# Reading an antibody interface on a RelE-family toxin

The most distinctive feature of this site was a phenylalanine lying open on a β-strand, with lysines close by on one side and acidic residues on the other. An antibody landing here had to cover a greasy ring while answering both kinds of charge.

The target was a bacterial toxin of the RelE/StbE family, an mRNA interferase from a type II toxin-antitoxin system. The binder was an antibody Fv, with its heavy chain written HC and its light chain LC. Every structure and every verdict on binding below was computed, and nothing was tested at the bench.

Target: MIRVIYARAFDKQYKKLPAPLRLKFKERRDIFLEDPLSPILNKHKLHGEYGGLFGINVTGDYRAVYRNIDEETIEFIAIGTHHQLYGS

Starting design: VH: EVQLLESGGGLVQPGGSLRLSCAASGFTFSDYAMMWVRQAPGKGLEWVSSINKDGSSTFYADTVKGRFTISRDNSKNTLYLQMNSLRAEDTAVYYCARGRGSSPALVAYWGQGTLVTVSS VL: QSALTQPASVSGSPGQSITISCTGTSSNNLGKKYVSWYQQHPGKAPKLMIYDDDQRRSGVSNRFSGSKSGNTASLTISGLQAEDEADYYCSSYPSRSTRVFGTGTKVTVL

Residues are numbered sequentially along each chain, not by an antibody scheme. The exposed ring was target Phe54. Around it lay target Lys43 and Lys45, Asn68, the acidic stretch Asp70 to Glu72, and a loop running from Leu33 to Pro39. In the starting model, LC Tyr34 and the CDR-L2 loop covered Phe54 and the lysines, while CDR-H3 reached toward the acidic stretch and the target's first residues.

## Trial 1: LC Gln55→Asn

LC Gln55, in CDR-L2, packed against target Phe54 and hydrogen-bonded to target Asn68. The mutation kept the amide but shortened the side chain.

It was predicted to be neutral, and the working design stayed as it was. Asn55 still hydrogen-bonded to target Asn68 but no longer packed on Phe54. The retained polar contact probably offset the lost packing.

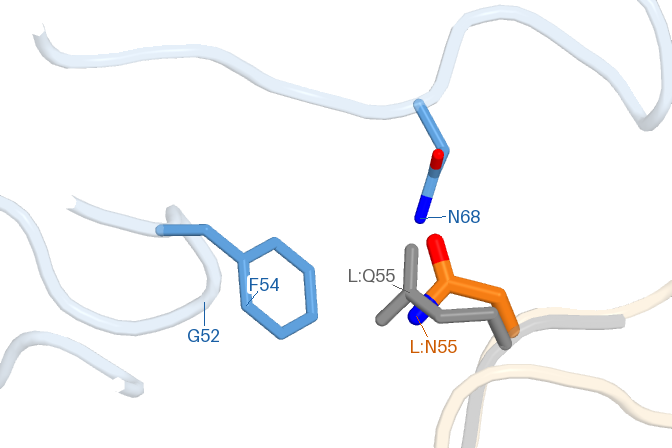
LC Gln55→Asn, with the old side chain in gray, the new one in orange and target Gly52, Phe54 and Asn68 in blue. The close-ups each come from a single predicted structure, whose polar contacts are dashed; the text follows the consensus of the predictions, so the two can differ.

## Trial 2: HC Tyr32→Leu + HC Arg100→Lys + LC Tyr51→Ile

HC Tyr32, in CDR-H1, packed on target Met1 and hydrogen-bonded to its backbone. HC Arg100, in CDR-H3, packed on target Ile2 and Glu71 and hydrogen-bonded to Asn68 and to the backbone of Asp70 and Glu71. LC Tyr51, a framework residue beside CDR-L2, packed on target Asn68 and Glu71 and hydrogen-bonded to the backbone of Asp70.

Together the mutations brought a large predicted loss, and none was kept. The model could not place the new side chains reliably, so there were no new contacts to interpret. Leucine and isoleucine cannot replace a tyrosine's side-chain hydrogen bonds, which may have contributed, but the trial could not say which mutation mattered most.

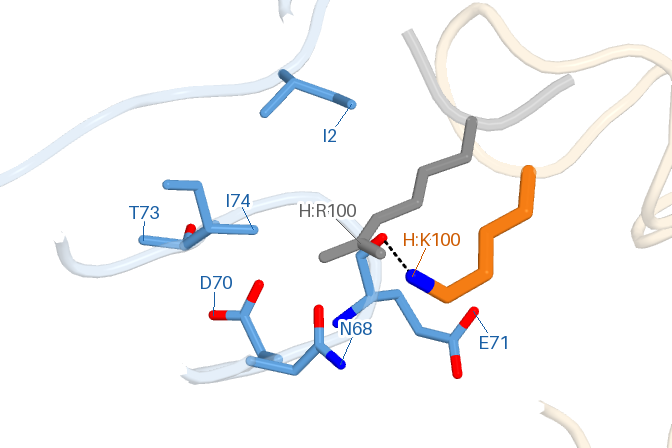
HC Arg100→Lys, shown with target Ile2, Asn68, Asp70, Glu71, Thr73 and Ile74.

## Trial 3: LC Tyr34→Trp

LC Tyr34, in CDR-L1, lay against target Leu37, Lys43, Lys45 and Phe54, and hydrogen-bonded to the backbone of Lys43. The mutation exchanged one aromatic side chain for a larger one.

This was a predicted gain, and Trp34 entered the working design. It kept all four packing partners and added target His44, though the hydrogen bond to Lys43 was gone, as was one from LC Asp52 to target Asn68. The likeliest reason is the wider aromatic surface over Phe54 and its neighbors.

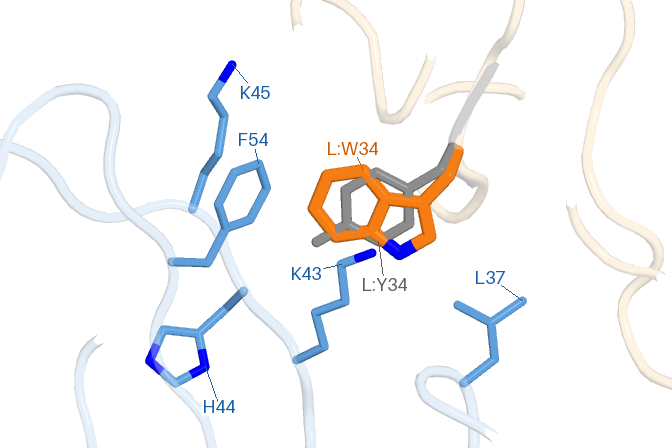
LC Tyr34→Trp, shown with target Leu37, Lys43, His44, Lys45 and Phe54.

## Trial 4: HC Ala108→Leu

HC Ala108, late in CDR-H3, came near target Glu72 without making much of a contact. Leucine put a larger nonpolar side chain there.

The mutation was predicted to be beneficial and was carried forward. Leu108 packed on target Glu71 and Glu72, and the backbone or side chain of LC Ser58 gained a hydrogen bond to Glu71. Against that, HC Arg100 lost its hydrogen bond to target Asn68 and sat near Lys43, which carries the same charge. The added bulk of leucine probably filled space that alanine had left open.

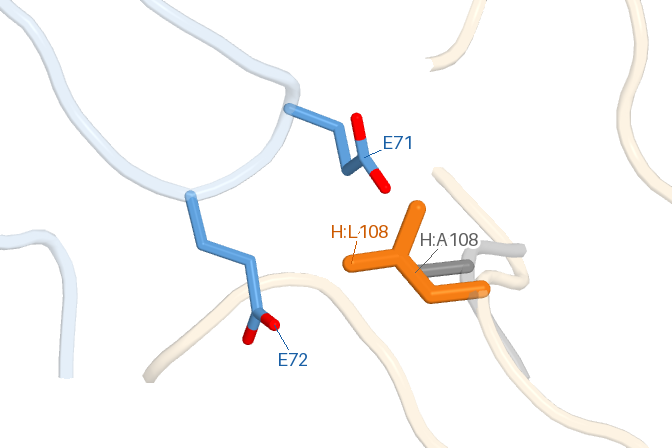
HC Ala108→Leu, shown with target Glu71 and Glu72.

## Trial 5: HC Lys53→His

HC Lys53, in CDR-H2, formed a salt bridge with target Glu34. Histidine is shorter and usually carries less positive charge.

The outcome was predicted to be neutral, and Lys53 was retained. His53 made no lasting contact with the target, and HC Ser102 stopped packing on Glu34. This salt bridge therefore seemed to contribute little to the prediction.

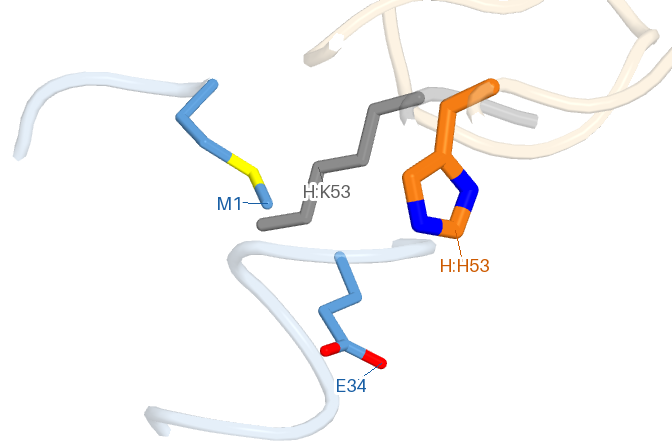
HC Lys53→His, shown with target Met1 and Glu34.

## Trial 6: HC Gly101→Lys + LC Asp52→Pro + LC Tyr93→Phe

HC Gly101, in CDR-H3, was close to target Met1 and Ile2 but hardly in contact. LC Asp52, in CDR-L2, formed a salt bridge with target Lys43 and packed on Phe54. LC Tyr93, in CDR-L3, packed on target Leu37.

The combination was predicted to be strongly deleterious, and the working design was unchanged. None of the new side chains had a trustworthy position. Proline cannot supply the negative charge that faced Lys43, a plausible part of the loss, but the three effects could not be separated.

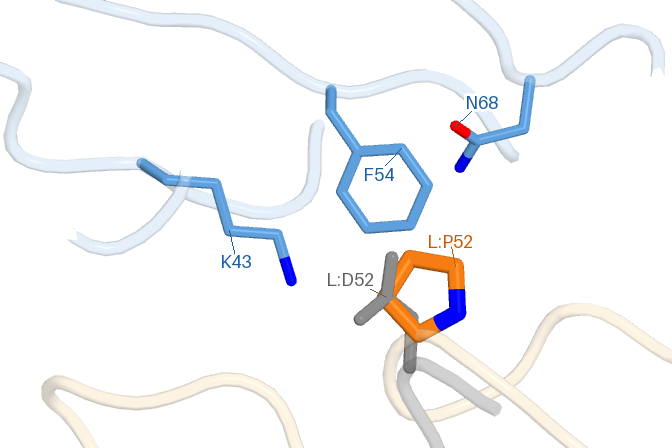
LC Asp52→Pro, shown with target Lys43, Phe54 and Asn68.

## Trial 7: LC Arg57→Ala

LC Arg57, in CDR-L2, packed on target Glu71 and paired with it in a salt bridge. Alanine removed both the charge and most of the side chain.

Little changed in the prediction: the mutation was neutral, and Arg57 stayed. Ala57 still packed on Glu71, while LC Trp34 lost its contact with target Leu37. The salt bridge looked dispensable here, perhaps because other binder residues also engaged Glu71.

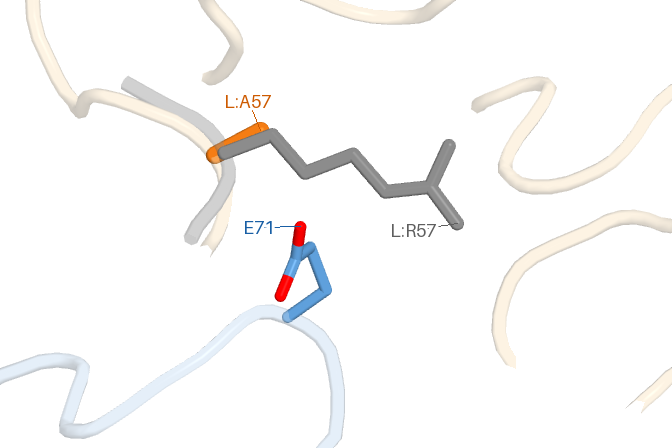
LC Arg57→Ala, shown with target Glu71.

## Trial 8: HC Asp31→Ala + HC Tyr32→Glu + HC Ser102→Gly

HC Asp31 packed on target Met1, and neighboring HC Tyr32 hydrogen-bonded to the backbone of Met1; both belong to CDR-H1. HC Ser102, in CDR-H3, packed on target Glu34, hydrogen-bonded to it, and also hydrogen-bonded to the backbone of Leu33 and Glu34.

As a set, the mutations gave a predicted gain, and all three joined the working design. Glu32 kept a hydrogen bond to the backbone of Met1 but sat near target Glu72, another negative charge. Ala31 scarcely met Met1, and Gly102 held only a backbone-to-backbone hydrogen bond with Glu34. The contacts became sparser, so they do not explain the gain.

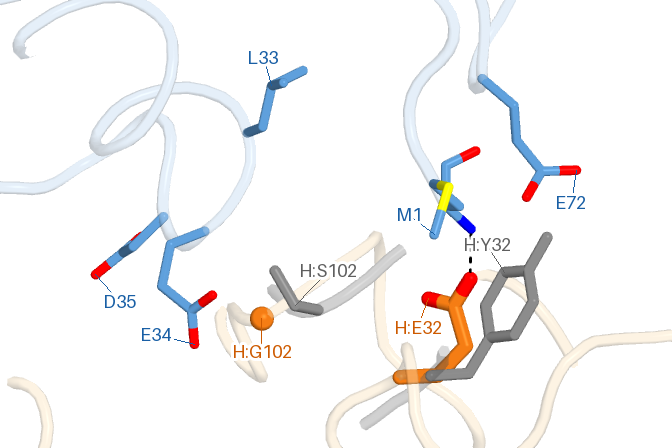
HC Ser102→Gly and HC Tyr32→Glu, shown with target Met1, Leu33, Glu34, Asp35 and Glu72.

## Trial 9: LC Asp54→Gln

LC Asp54, in CDR-L2, formed a salt bridge with target Lys45. Glutamine is polar but uncharged.

The result was a predicted loss, and Asp54 remained. Gln54 only grazed target Lys45 and Phe54. Neighboring LC Asp53 took up a salt bridge with Lys45, yet the prediction still fell. Losing one negative charge beside a lysine is the probable cause.

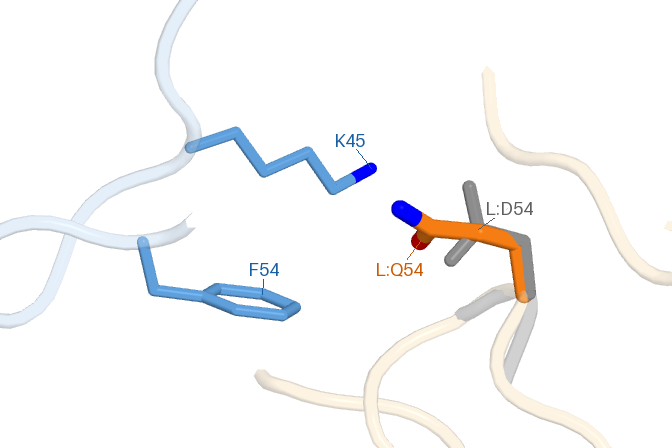
LC Asp54→Gln, shown with target Lys45 and Phe54.

## Trial 10: LC Tyr51→Phe + LC Pro94→Val + LC Arg99→Leu

LC Tyr51 packed on target Asn68 and Glu71 and hydrogen-bonded to the backbone of Asp70 and Glu71. LC Pro94 and LC Arg99, both in CDR-L3, had no steady contact with the target.

The trio was predicted to be beneficial and was adopted whole. Phe51 kept the packing but not the hydrogen bonds, and Val94 and Leu99 still did not touch the target. Elsewhere, HC Arg100 regained its hydrogen bond to target Asn68, and LC Arg96 packed on Asp35 and Leu37. Those shifts may have helped, but the credit could not be divided.

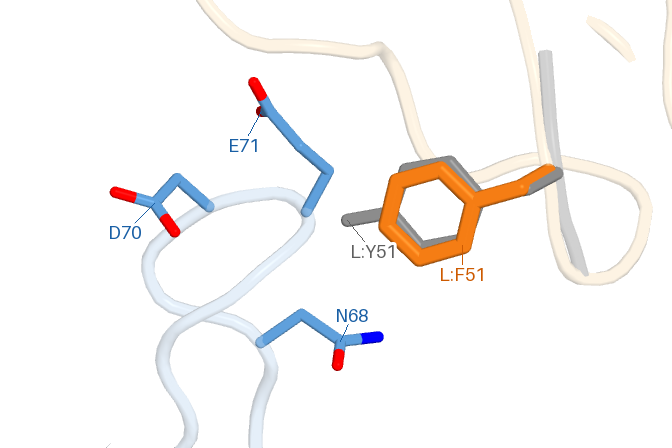
LC Tyr51→Phe, shown with target Asn68, Asp70 and Glu71.

## Trial 11: HC Tyr109→Phe

HC Tyr109, near the end of CDR-H3, hydrogen-bonded to target Glu72. Phenylalanine kept the ring and removed the hydroxyl.

The mutation was predicted to be neutral and was not carried forward. Phe109 made only slight contact with Glu72, so the lost hydrogen bond appeared to carry little weight.

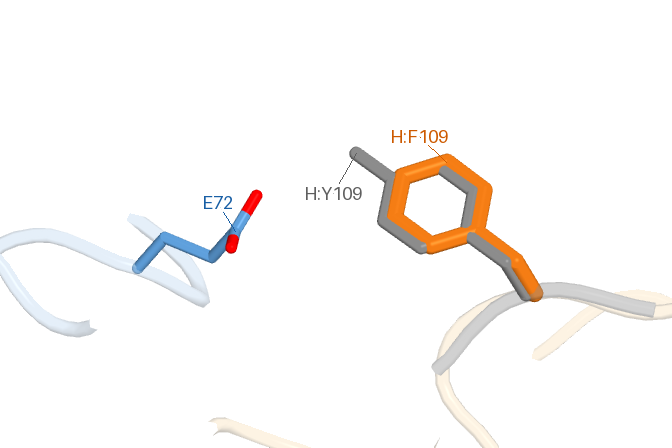
HC Tyr109→Phe, shown with target Glu72.

## Trial 12: HC Tyr109→Ile

At the same position, with Tyr109 still bonded to target Glu72, isoleucine removed the ring as well as the hydroxyl.

Again there was no meaningful predicted change, and Tyr109 stayed. Ile109 had no steady contact with the target. With both replacements neutral, this position seemed tolerant.

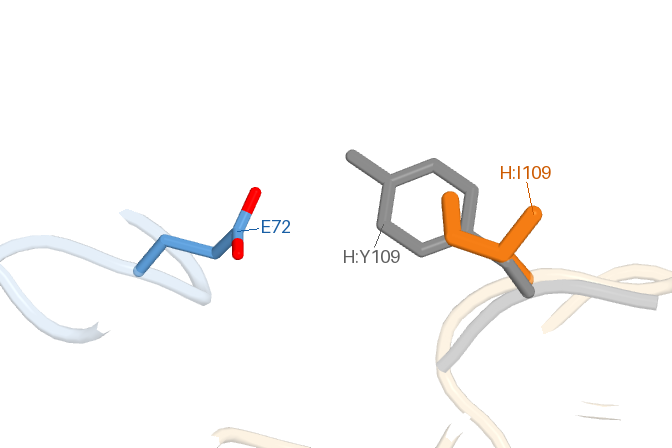
HC Tyr109→Ile, shown with target Glu72.

## Trial 13: HC Glu32→Met + LC Arg57→Leu + LC Arg96→Leu

HC Glu32 hydrogen-bonded to the backbone of target Met1 and sat near Glu72. LC Arg57 packed on and salt-bridged target Glu71. LC Arg96, in CDR-L3, packed on target Asp35 and Leu37 and formed a salt bridge with Asp35.

The three together were predicted to be deleterious, and the working design kept its original residues. Met32 packed on Met1, Leu57 on Glu71, and Leu96 on Leu37 and Pro39, but both salt bridges vanished. Since Arg57→Ala had been neutral, the lost charge at Arg96 is a more likely contributor, though the trial did not isolate it.

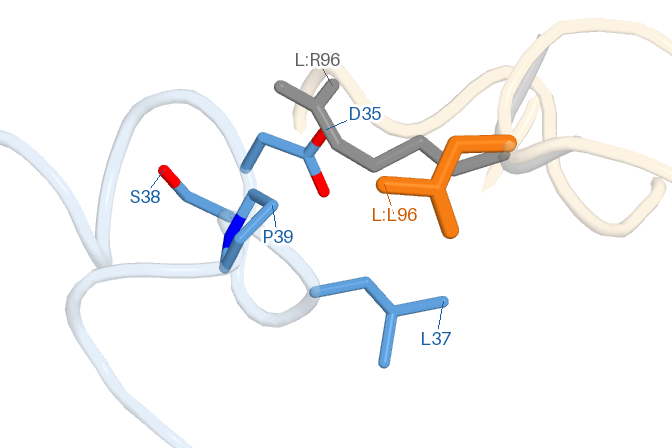
LC Arg96→Leu, shown with target Asp35, Leu37, Ser38 and Pro39.

## Trial 14: LC Phe51→Tyr

LC Phe51 packed on target Asn68 and Glu71. This mutation restored the starting residue at that position alone.

It was predicted to be neutral, and Phe51 stayed. Tyr51 recovered its hydrogen bonds to the backbone of target Asp70 and Glu71, while HC Arg100 lost its bonds to Asn68 and the backbone of Glu71. That exchange may account for the balance. It also suggests that Phe51 alone was not the main source of the gain in trial 10.

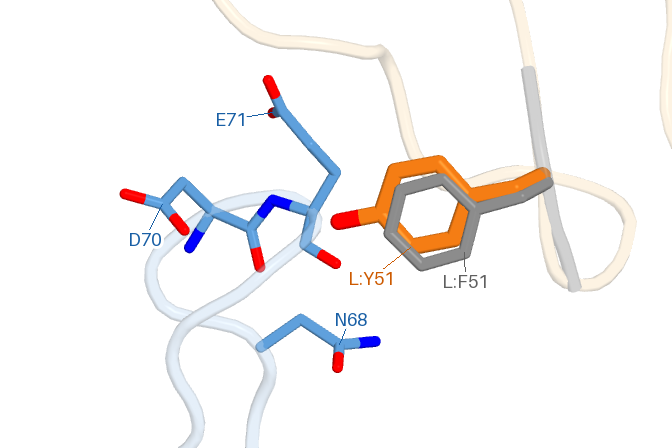
LC Phe51→Tyr, shown with target Asn68, Asp70 and Glu71.

## Trial 15: LC Ser58→Lys

LC Ser58, in CDR-L2, used its backbone to hydrogen-bond to target Glu71. Lysine added length and a positive charge.

The prediction was neutral, and Ser58 was kept. Lys58 preserved the backbone hydrogen bond and packed on target Asp70. The extra contact with an acidic residue evidently added little.

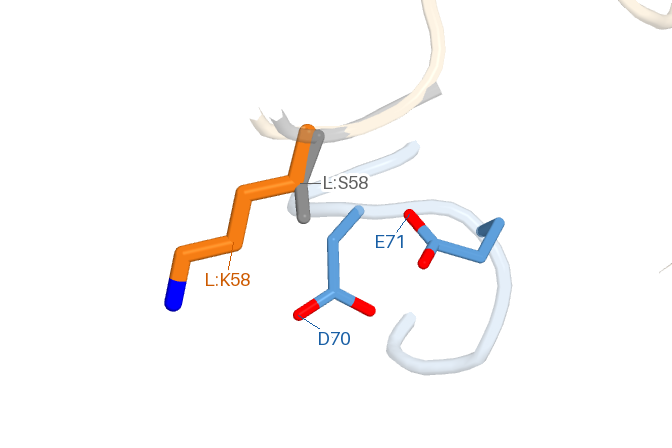
LC Ser58→Lys, shown with target Asp70 and Glu71.

## Trial 16: HC Gly102→Phe + LC Phe51→Arg + LC Ser58→Thr

HC Gly102 lay near target Leu33 and Glu34 with little contact. LC Phe51 packed on target Asn68 and Glu71, and the backbone of LC Ser58 hydrogen-bonded to Glu71.

A large predicted loss followed, and the working design stood. Phe102 packed on target Asp35, Arg51 hydrogen-bonded to Asn68, and Thr58 added a side-chain hydrogen bond to Glu71. Meanwhile, HC Arg100 and LC Gln55 lost their hydrogen bonds to Asn68, and HC Leu108 left Glu72. Bulk at position 102 or the lost aromatic at position 51 may be to blame, but they were not tested apart.

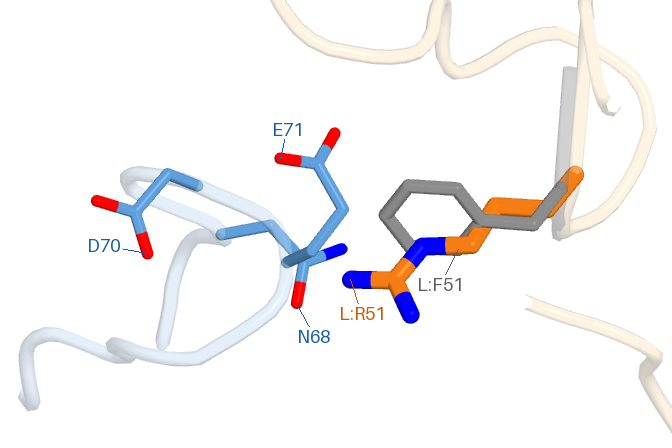
LC Phe51→Arg, shown with target Asn68, Asp70 and Glu71.

## The final design

The best design was the one standing after trial 10, with a large predicted gain over the start. It combined HC Asp31→Ala, Tyr32→Glu, Ser102→Gly and Ala108→Leu with LC Tyr34→Trp, Tyr51→Phe, Pro94→Val and Arg99→Leu.

Final design: VH: EVQLLESGGGLVQPGGSLRLSCAASGFTFSAEAMMWVRQAPGKGLEWVSSINKDGSSTFYADTVKGRFTISRDNSKNTLYLQMNSLRAEDTAVYYCARGRGGSPALVLYWGQGTLVTVSS VL: QSALTQPASVSGSPGQSITISCTGTSSNNLGKKWVSWYQQHPGKAPKLMIFDDDQRRSGVSNRFSGSKSGNTASLTISGLQAEDEADYYCSSYVSRSTLVFGTGTKVTVL

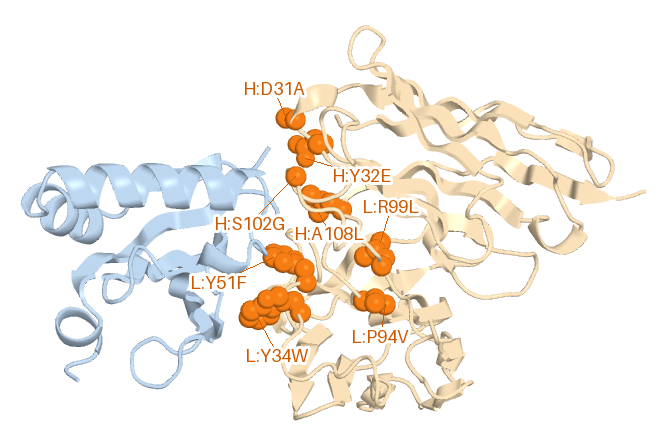
The whole final complex, with the target in pale blue, the binder in pale orange and the side chains that differ from the start as orange spheres.

## What this target wants from a binder

The predictions favor a broad aromatic at LC 34, where tryptophan covered target Phe54 and the neighboring lysines, and a sizeable nonpolar side chain at HC 108, against target Glu71 and Glu72. Each of these gains came from a single mutation.

They also favor keeping the acid at LC 54, facing target Lys45. An acid at LC 52, facing Lys43, and an arginine at LC 96, facing Asp35, look worth keeping too, but they were changed only in combinations. The same doubt applies to HC Arg100, which reached target Asn68 and Glu71.

At LC 51, tyrosine and phenylalanine performed alike, while isoleucine and arginine appeared only in combinations that fared much worse. An aromatic is the safer choice. HC 102 accepted glycine within a favorable set, and phenylalanine there belonged to a poor one.

Other positions gave more freedom. The single mutations tested at HC 53, HC 109, LC 55, LC 57 and LC 58 were all neutral, so a visible salt bridge or hydrogen bond did not guarantee importance. The predictions advise against removing charge opposite Lys45, and urge caution about changing several contact residues at once.